Designing an antibody Fv against ribosomal protein bL12

The binder covers a patch of helices and a short loop on large ribosomal subunit protein bL12 from Xylella fastidiosa, a surface of mixed charged and hydrophobic residues.

Target: MSLTNEKIVEAIAEKSIMEVMELVKAIEDRFGVSAAAPVMVSGSAAAAAPVEEQTEFTVTLKEAGAKKVEVIKAVRAVTGLGLKEAKDLTEAGGILKEAVSKEEAEKIKKELEAAGATVEVK

Starting design: VH: EVQLVQSGAEVKKPGESLKISCKGSGYTSTGDNIGWVRQMPGKGLEWMGIIRIYHSFARYSPSFQGQVTISADKSITTAYLQWSSLKASDTAMYYCARRTDGGSKIYWGQGTLVTVSS VL: DIVMTQTPLSSPVTLGQPASISCRSSQSLAYEDLGAQLSWLQQRPGQPPRLLIYDVSNRDSGVPDRFSGSGAGTDFTLKISRVEAEDVGVYYCMQQYELSMTFGGGTKVEIK

This is the structural model for those sequences.
């Protein structure tokens, strides 16, 4: 009877860090390998080591798409640029906003994509 | 409520340096564009330049290029206008102005009177 | 830079009579159906400028309906239907097509 990977993960999640370390050691011994050399996440402690969460994002216009005038309106709303500069940014692509929260970045992305643009958040 | 509050009046002598400020409040957008406008006594409005605070980008009127420095501190939503060496001809009222994000509305500061005389 | 040309330079007006101010830009202030990027400012004596009209014809909050703006392309007009004492001051047109904030030369409205 084999356990699914999901059930194995649940069982590991119930263990303390010390119990997990003992489990890793037992696995190493059984298979004659060192878990430390391959990308042994300290989570085996493979219980999810916290991934550092990015708090500031940059929103970049990649392509305007077919509805250029609608994208220009959206770019003006997001950037505060004049009409000429928003038109130029829409045509060339580029940074719309920097150092914004994930929520604001996704809001901007949705607004631009609704206008037909392609937007990158990173 | 959007407000632009400028630093107080200045009395200076020719050759002195000066930095005046314009602090914005009452809005949450980070796309601020703060413009500086000179009004010499009895004269009209002259655009000096503008800064996009969050892109560290300033654009100057040709008449003022190299004559002043426009800068900003985005952490306190403040724009600055600087002279390294004032002249008597710099005596004027200086206004800051903000364009709304994506809109055409303009908000004006109360003005900073700069008087340069020996 | 876009040049804004404003006429007249002075408009002395009898109280209660209309005033009309013209503004011409050196190039179109519009793109496609986005409308012209033209504003009007009022500067009362001793005060900072105040936004009066934006996007050619939209009155700012608190601006009386005796003020109206019109125009398209490169030619724009501000009208005051019945000049009141409080309307004394200098009026400027301003382009917002570019990030720059260039102004017309101003029109002084005064009661004669």
């Amino acid at each position: 009877m084999s356990l699914t990977n999901e059930k194995i993960v649940e069982a590991i999640a119930e263990k303390s860090i010390m119990e997990v370390m003992e489990l890793v050691k037992a696995i190493e011994d059984r298979f004659g390998v060192s878990a430390a050399a391959p990308v042994m996440v300290s989570g085996s402690a493979a219980a999810a080591a916290p991934v550092e969460e990015q708090t500031e994002f940059t929103v970049t216009l990649k392509e305007a798409g077919a509805k250029k005038v609608e994208v220009i309106k959206a770019v003006r709303a997001v950037t505060g640029l004049g009409l000429k500069e928003a038109k130029d940014l829409t045509e060339a692509g580029g940074i719309l906003k920097e150092a914004v929260s994930k929520e604001e970045a996704e809001k901007i992305k949705k607004e631009l994509e609704a206008a037909g643009a392609t937007v990158e958040v990173k | 409520e959007v407000q632009l509050v400028q630093s107080g009046a200045e009395v200076k002598k020719p050759g002195e340096s000066l930095k005046i400020s314009c602090k914005g409040s009452g809005y949450t957008s980070t796309g601020d564009n703060i413009g500086w406008v000179r009004q010499m006594p009895g004269k009209g409005l002259e655009w000096m330049g503008i800064i996009r605070i969050y892109h560290s980008f300033a654009r100057y009127s040709p008449s003022f290029q190299g004559q002043v420095t426009i800068s900003a501190d985005k952490s306190i939503t403040t724009a600055y206008l600087q002279w390294s060496s004032l002249k008597a001809s710099d005596t004027a009222m200086y206004y800051c102005a903000r364009r709304t994000d994506g809109g055409s509305k303009i908000y004006w500061g109360q003005g900073t009177l700069v008087t340069v005389s020996s | 830079d876009i040049v804004m040309t404003q006429t007249p330079l002075s408009s002395p007006v009898t109280l209660g009579q209309p005033a009309s101010i013209s503004c011409r830009s050196s190039q179109s202030l519009a793109y496609e159906d986005l409308g012209a990027q033209l504003s009007w400012l009022q500067q009362r004596p001793g005060q900072p400028p105040r936004l009066l009209i934006y996007d050619v014809s939209n009155r700012d909050s608190g601006v009386p309906d005796r003020f109206s703006g019109s125009g398209a392309g490169t030619d724009f007009t501000l009208k005051i239907s019945r000049v009141e004492a409080e309307d004394v001051g200098v009026y400027y047109c301003m382009q917002q097509y570019e990030l720059s904030m260039t102004f017309g030369g101003g029109t002084k409205v005064e009661i004669k």

All structures and binding outcomes here are computed predictions, not measurements. Binder residues carry HC (heavy chain) or LC (light chain), and unprefixed residues are the target's. Numbering is sequential along each chain. Each candidate is made from the best design so far, called the reference.

Candidate 1 puts glycine in place of HC Tyr54, isoleucine in place of LC Glu32 and glutamine in place of LC Glu98. The tyrosine has no lasting contact, and the glutamates touch Val69 and Lys84, respectively. How does it stack up against the reference?

Prediction: Roughly level, so the reference stays. Both LC replacements keep their partners, suggesting that neither contact needs a negative charge. HC Arg59 loses its salt bridge to Glu85.

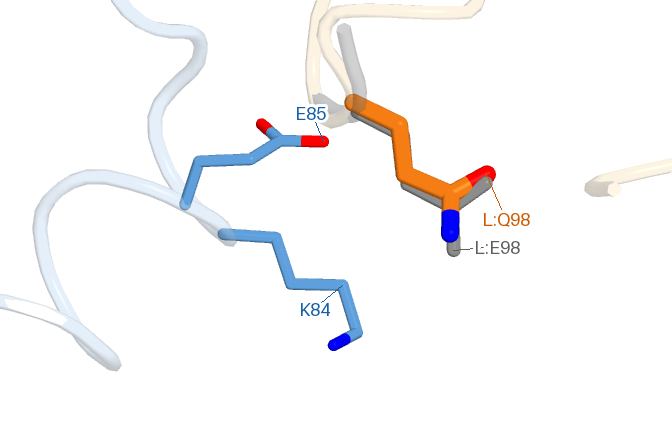
Glutamine (new, orange) in place of LC Glu98 (old, gray), with target Lys84 and Glu85 (blue). Only one of the repeated predictions is pictured each time, with dashes for its possible hydrogen bonds; a bond that most other predictions lack is treated as absent in the text.

Candidate 2 has tyrosine in place of both HC Arg52 and HC Arg99, and lysine in place of HC Gly102. The first arginine touches Leu81, the second lies near Arg76, and the glycine bonds backbone to backbone with Arg76. Does this improve or spoil binding?

Prediction: It spoils it. No reliable pose emerges, so contacts cannot explain the loss.

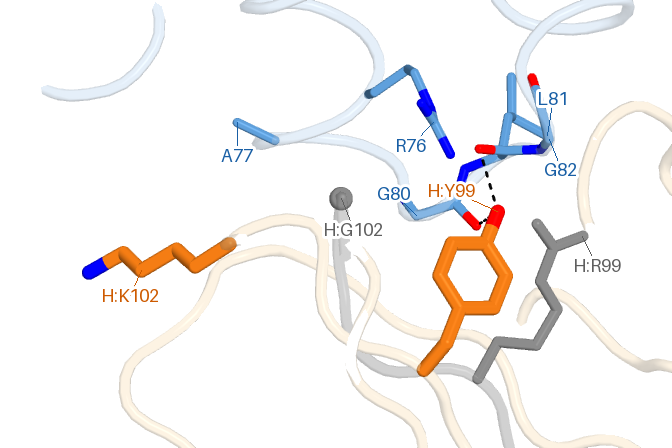
Tyrosine in place of HC Arg99 and lysine in place of HC Gly102, with target Arg76 and Leu81.

Candidate 3 puts asparagine in place of HC Arg52, isoleucine in place of LC Leu34 and phenylalanine in place of LC Met101. The arginine touches Leu81, the leucine meets Val69, Ile72, Lys73 and Leu83, and the methionine has no regular partner. Would you expect a stronger or weaker binder?

Prediction: Stronger, and it becomes the reference. HC Asn52 hydrogen-bonds to the Thr79 backbone, LC Ile34 keeps the same neighbours, and LC Phe101 makes no lasting contact. A short polar side chain may suit the exposed backbone, though no replacement is tested alone.

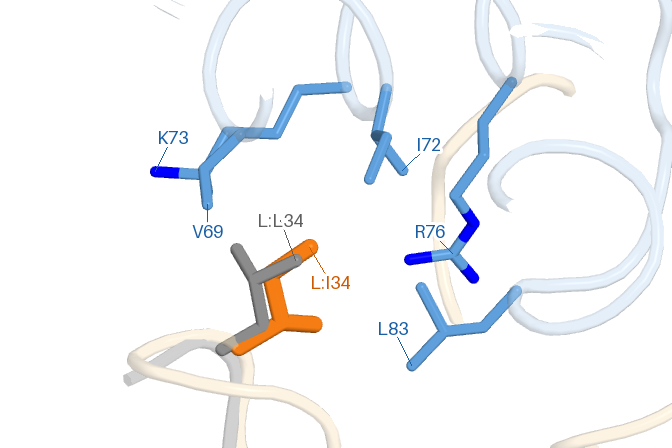
Isoleucine in place of LC Leu34, overlaid on the new pose, with target Val69, Ile72, Lys73 and Leu83.

Candidate 4 has lysine in place of HC Thr30, which grazes Lys97, tyrosine in place of the unengaged HC Phe57, and asparagine in place of LC Glu98, which rests against Lys84. How does it compare with the reference?

Prediction: Far behind. The binder cannot be placed with confidence, leaving the cause unknown.

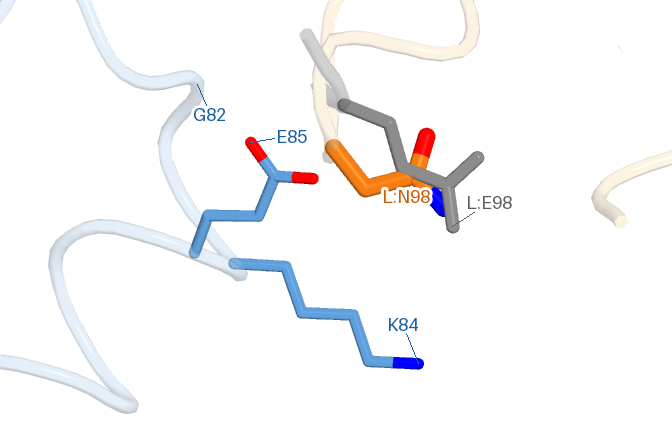
Asparagine in place of LC Glu98, with target Gly82, Lys84 and Glu85.

Candidate 5 puts asparagine in place of the unengaged HC His55, lysine in place of LC Gln37 and aspartate in place of LC Gln96. LC Gln37 hydrogen-bonds to Arg76 and touches Leu83, while LC Gln96 grazes Gly82 and Leu83. Does this help or harm binding?

Prediction: It harms it. LC Lys37 still touches Leu83 but trades the hydrogen bond for a positive charge beside Arg76, while the other two positions change little. Repulsion is a plausible cause.

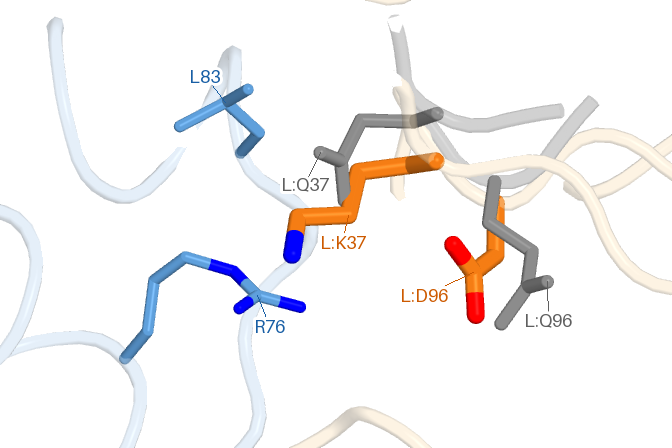
Lysine in place of LC Gln37 and aspartate in place of LC Gln96, with target Arg76 and Leu83.

Candidate 6 has serine in place of HC Asn33, arginine in place of the unengaged HC His55 and tryptophan in place of LC Tyr97. The asparagine bonds to the Gly80 backbone, and the tyrosine holds Leu83 and Lys84 through packing and backbone bonds. Is the result stronger or weaker?

Prediction: Weaker. LC Trp97 preserves those contacts and HC Arg55 reaches the Ile95 backbone, but HC Ser33 only brushes Thr79 and Gly80. Serine may be too short to keep the bond.

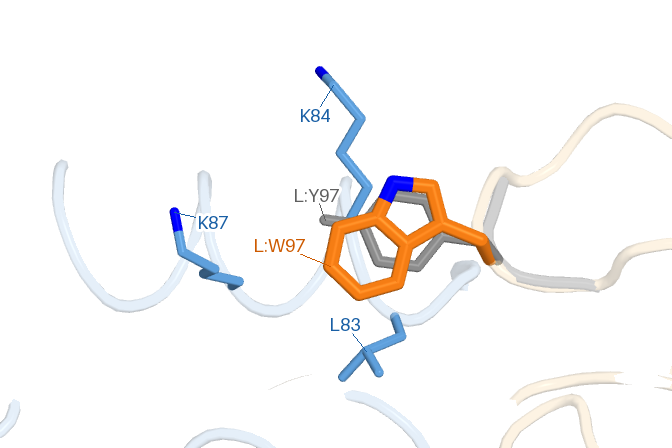
Tryptophan in place of LC Tyr97, with target Leu83, Lys84 and Lys87.

Candidate 7 puts glutamate in place of both HC His55 and LC Gln37, and arginine in place of LC Glu98. The histidine lacks a partner, the glutamine meets Arg76 and Leu83, and LC Glu98 touches Lys84. Where does it stand against the reference?

Prediction: Far behind, with no trustworthy pose. Arginine near Lys84 could be repelled, but that is conjecture.

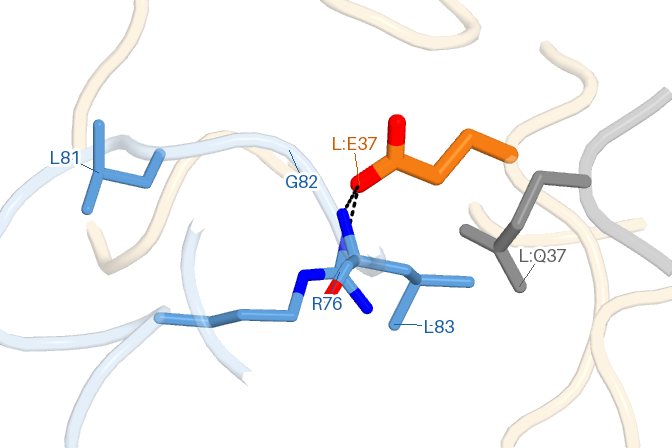
Glutamate in place of LC Gln37, with target Arg76 and Leu83.

Candidate 8 has serine in place of the unengaged HC Phe57, asparagine in place of LC Gln96, which skims Gly82 and Leu83, and glutamine in place of LC Glu98, which touches Lys84. Does binding improve or suffer?

Prediction: Seemingly neither, and the reference stays. HC Ser57 finds no partner, LC Asn96 only skims the surface, and LC Gln98 keeps Lys84, which may explain the similar result.

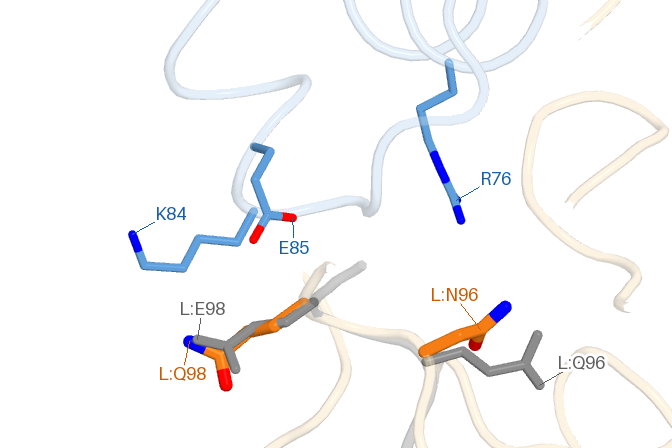
Glutamine in place of LC Glu98 and asparagine in place of LC Gln96, with target Arg76, Lys84 and Glu85.

Candidate 9 puts tryptophan in place of the unengaged HC Phe57, leucine in place of HC Asp101 and methionine in place of LC Leu29. The aspartate grazes Arg76, Ala77 and Gly80, and LC Leu29 grazes Leu83. Would you call it stronger or weaker?

Prediction: Weaker. HC Trp57 bonds to the Ala77 and Val78 backbones and leans on Thr79 and Gly80, while the other replacements contact little or nothing. The binder sits differently, so these contacts may cost it a better overall fit.

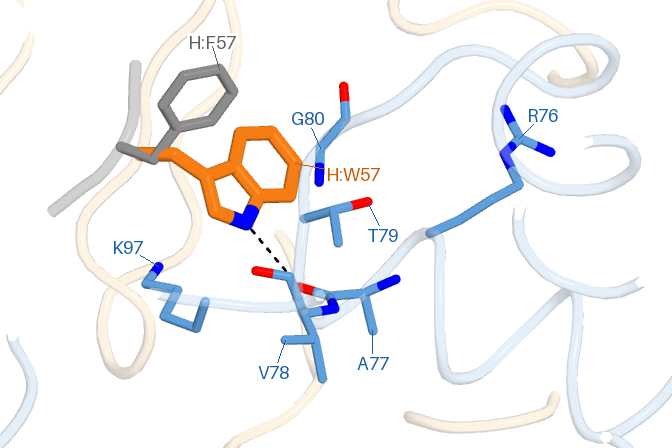
Tryptophan in place of HC Phe57, overlaid on the new pose, with target Arg76 through Gly80.

Candidate 10 has arginine in place of the unengaged HC Phe57, tryptophan in place of LC Asp33 and threonine in place of LC Leu99. The aspartate brushes Val69 and Lys73, while the leucine touches Leu81 and bonds to Glu85 through its own backbone. How does it stack up?

Prediction: Roughly level, so it is not kept. HC Arg57 forms a salt bridge with target Glu98, LC Trp33 rests on Val69, and LC Thr99 adds bonds to Glu85 and the Gly82 backbone. LC Glu98 now lies near Glu85, and repulsion may offset these gains.

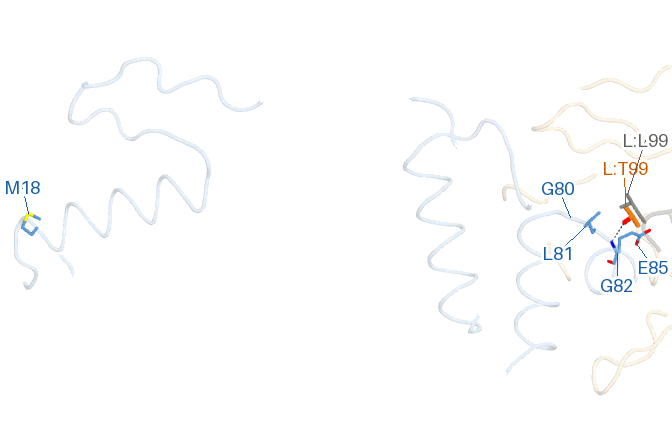
Threonine in place of LC Leu99, with target Leu81, Gly82 and Glu85.

Candidate 11 puts proline in place of the unengaged LC Gly35, and glutamine in place of both LC Glu98, which touches Lys84, and LC Leu99, which meets Leu81 and Glu85. Does this improve or spoil binding?

Prediction: It improves it, giving a new reference. In a shifted pose, LC Gln99 keeps the leucine's contacts and bonds to the Gly80 backbone, while HC Thr30 gains a bond to Glu111. LC Gln98 still touches Lys84, and LC Pro35, without a partner, may stiffen its loop. The added bonds plausibly help, but credit cannot be divided.

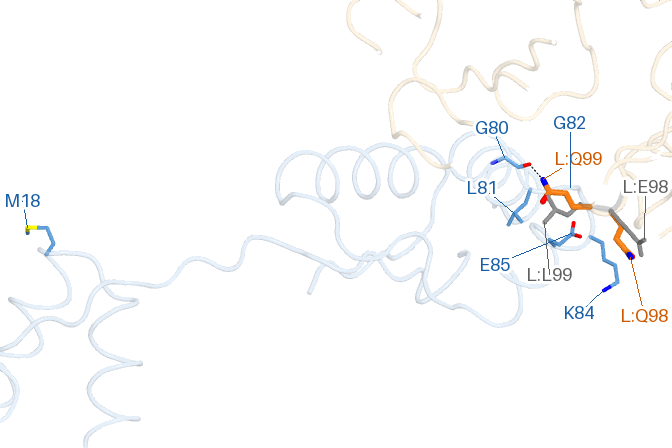
Glutamine in place of LC Leu99 and LC Glu98, with target Gly80, Leu81, Lys84 and Glu85.

Candidate 12 has threonine in place of HC Phe57, aspartate in place of HC Ser104 and alanine in place of LC Val56. Only the phenylalanine has lasting contacts, now with Val78, Thr79, Leu96 and Lys97. Is this a stronger or weaker binder?

Prediction: Comparable, and the reference stays. The pose shifts and HC Asp104 forms a salt bridge with Arg76, but HC Thr57 and LC Ala56 lack partners. Lost packing may cancel the new attraction.

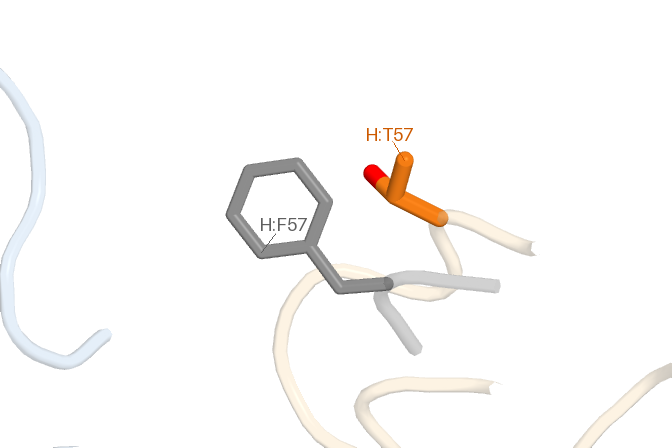
Threonine in place of HC Phe57, overlaid on the new pose, with no target residue close enough to draw.

Candidate 13 again puts threonine in place of HC Phe57, which lies against Val78, Thr79, Leu96 and Lys97, with aspartate in place of the unengaged HC Thr100 and HC Ser104. How does it compare with the reference?

Prediction: About level, so it is set aside. The pose shifts, HC Asp104 pairs with Arg76, and neither HC Thr57 nor HC Asp100 engages, suggesting the same trade.

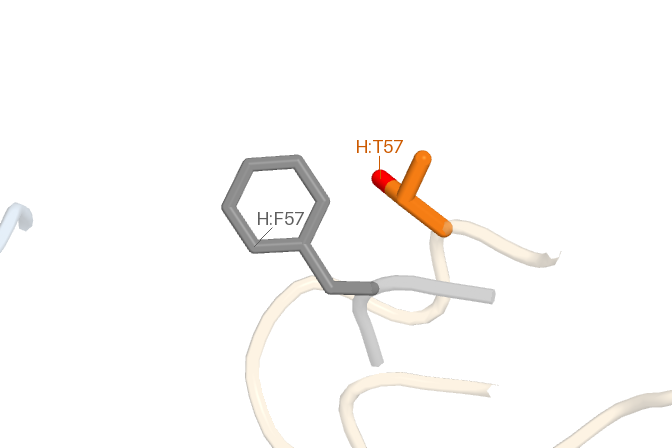
Threonine in place of HC Phe57, overlaid on the new pose, with no target residue near enough to show.

Candidate 14 has threonine in place of HC Phe57, isoleucine in place of HC Ala58 and aspartate in place of HC Ser104. Again only the phenylalanine meets the target, around Val78 and Lys97. Does this help or harm binding?

Prediction: It helps, and this becomes the reference. HC Asp104 pairs with Arg76, and HC Thr57 now bonds to the Val78 backbone and nestles against Val78 and Thr79. HC Ile58 has no lasting contact, but comparison with the previous two candidates suggests that it helps seat its neighbour.

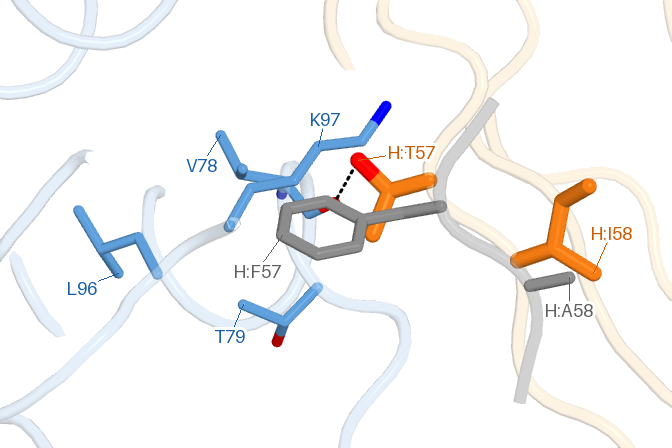
Threonine in place of HC Phe57 and isoleucine in place of HC Ala58, with target Val78 and Thr79.

Candidate 15 puts aspartate in place of HC His55, serine in place of HC Thr57 and asparagine in place of LC Gln96. The histidine now bonds to Lys97 and Glu111 and touches Lys107 and Ile108. The threonine holds Val78 and Thr79, and the glutamine bonds backbone to backbone with Leu83. Would you expect stronger or weaker binding?

Prediction: Weaker. The pose shifts, both HC positions disengage, and the LC Asn96 backbone bonds to Arg76 instead. Aspartate may fit poorly beside Glu111, and serine lacks threonine's methyl group for packing.

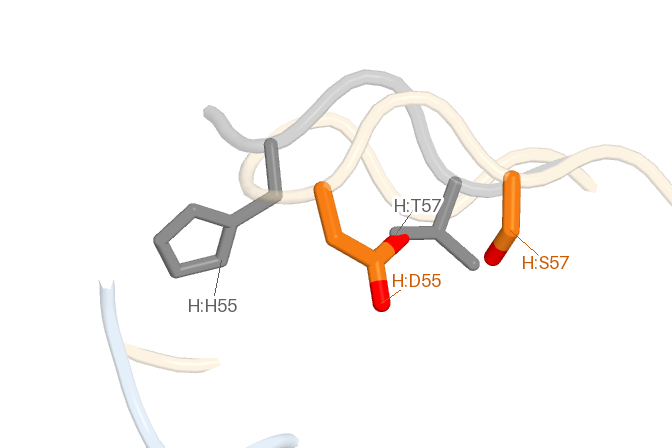
Aspartate in place of HC His55 and serine in place of HC Thr57, overlaid on the new pose, with no target residue close enough to draw.

Candidate 16 has aspartate in place of HC His55, serine in place of HC Asp104 and leucine in place of LC Gln99. The histidine meets Lys97 and the Glu111 helix, HC Asp104 pairs with Arg76, and the glutamine bonds to Gly80 and Glu85. Where does it stand?

Prediction: Slightly behind. The pose shifts and HC Ser104 loses Arg76, while LC Leu99 trades the Gly80 bond for contact with Leu81. HC Asp55 leaves the helix but forms a salt bridge with Lys97, perhaps softening the loss.

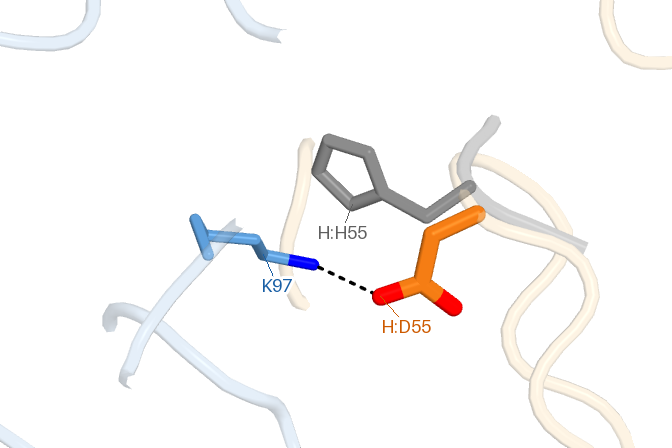
Aspartate in place of HC His55, overlaid on the new pose, with target Lys97.

Candidate 14 is the best overall. It is predicted to bind far better than the start, with moderate confidence in its modelled interface.

Final design: VH: EVQLVQSGAEVKKPGESLKISCKGSGYTSTGDNIGWVRQMPGKGLEWMGIINIYHSTIRYSPSFQGQVTISADKSITTAYLQWSSLKASDTAMYYCARRTDGGDKIYWGQGTLVTVSS VL: DIVMTQTPLSSPVTLGQPASISCRSSQSLAYEDIPAQLSWLQQRPGQPPRLLIYDVSNRDSGVPDRFSGSGAGTDFTLKISRVEAEDVGVYYCMQQYQQSFTFGGGTKVEIK

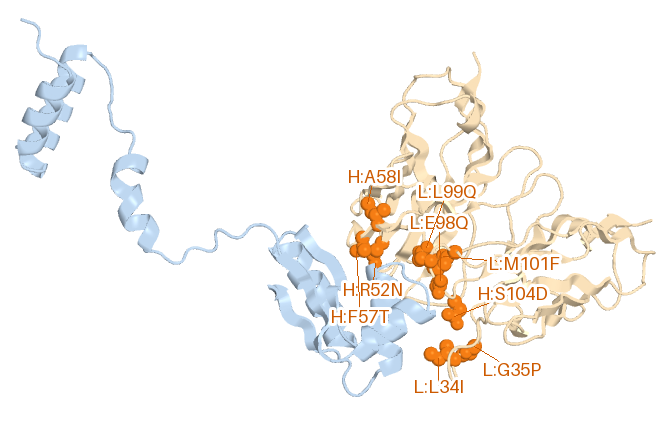
The final complex, with the target pale blue, the binder pale orange and side chains that differ from the start as orange spheres.

The predictions favor a binder that hydrogen-bonds to the target's exposed backbone from Arg76 to Lys84. Neutral polar side chains do much of this at HC Asn33, HC Asn52, HC Thr57 and LC Gln99, joined by the backbones of LC Gln96 and LC Tyr97. Hydrophobic side chains suit LC Ile34 and LC Phe101, against Leu83 and Leu81, while HC Ile58 may help indirectly. Arg76 is served by acidic HC Asp104 and neutral LC Gln37, and HC His55 supplies both a ring for packing and a bond to Glu111.

Because the replacements come in groups, the cautions are tentative. The predictions disfavor either charge in place of LC Gln37, an acid in place of HC His55, and a shorter side chain in place of HC Asn33. A new salt bridge does not ensure better predicted binding, especially when the pose shifts and other contacts are lost.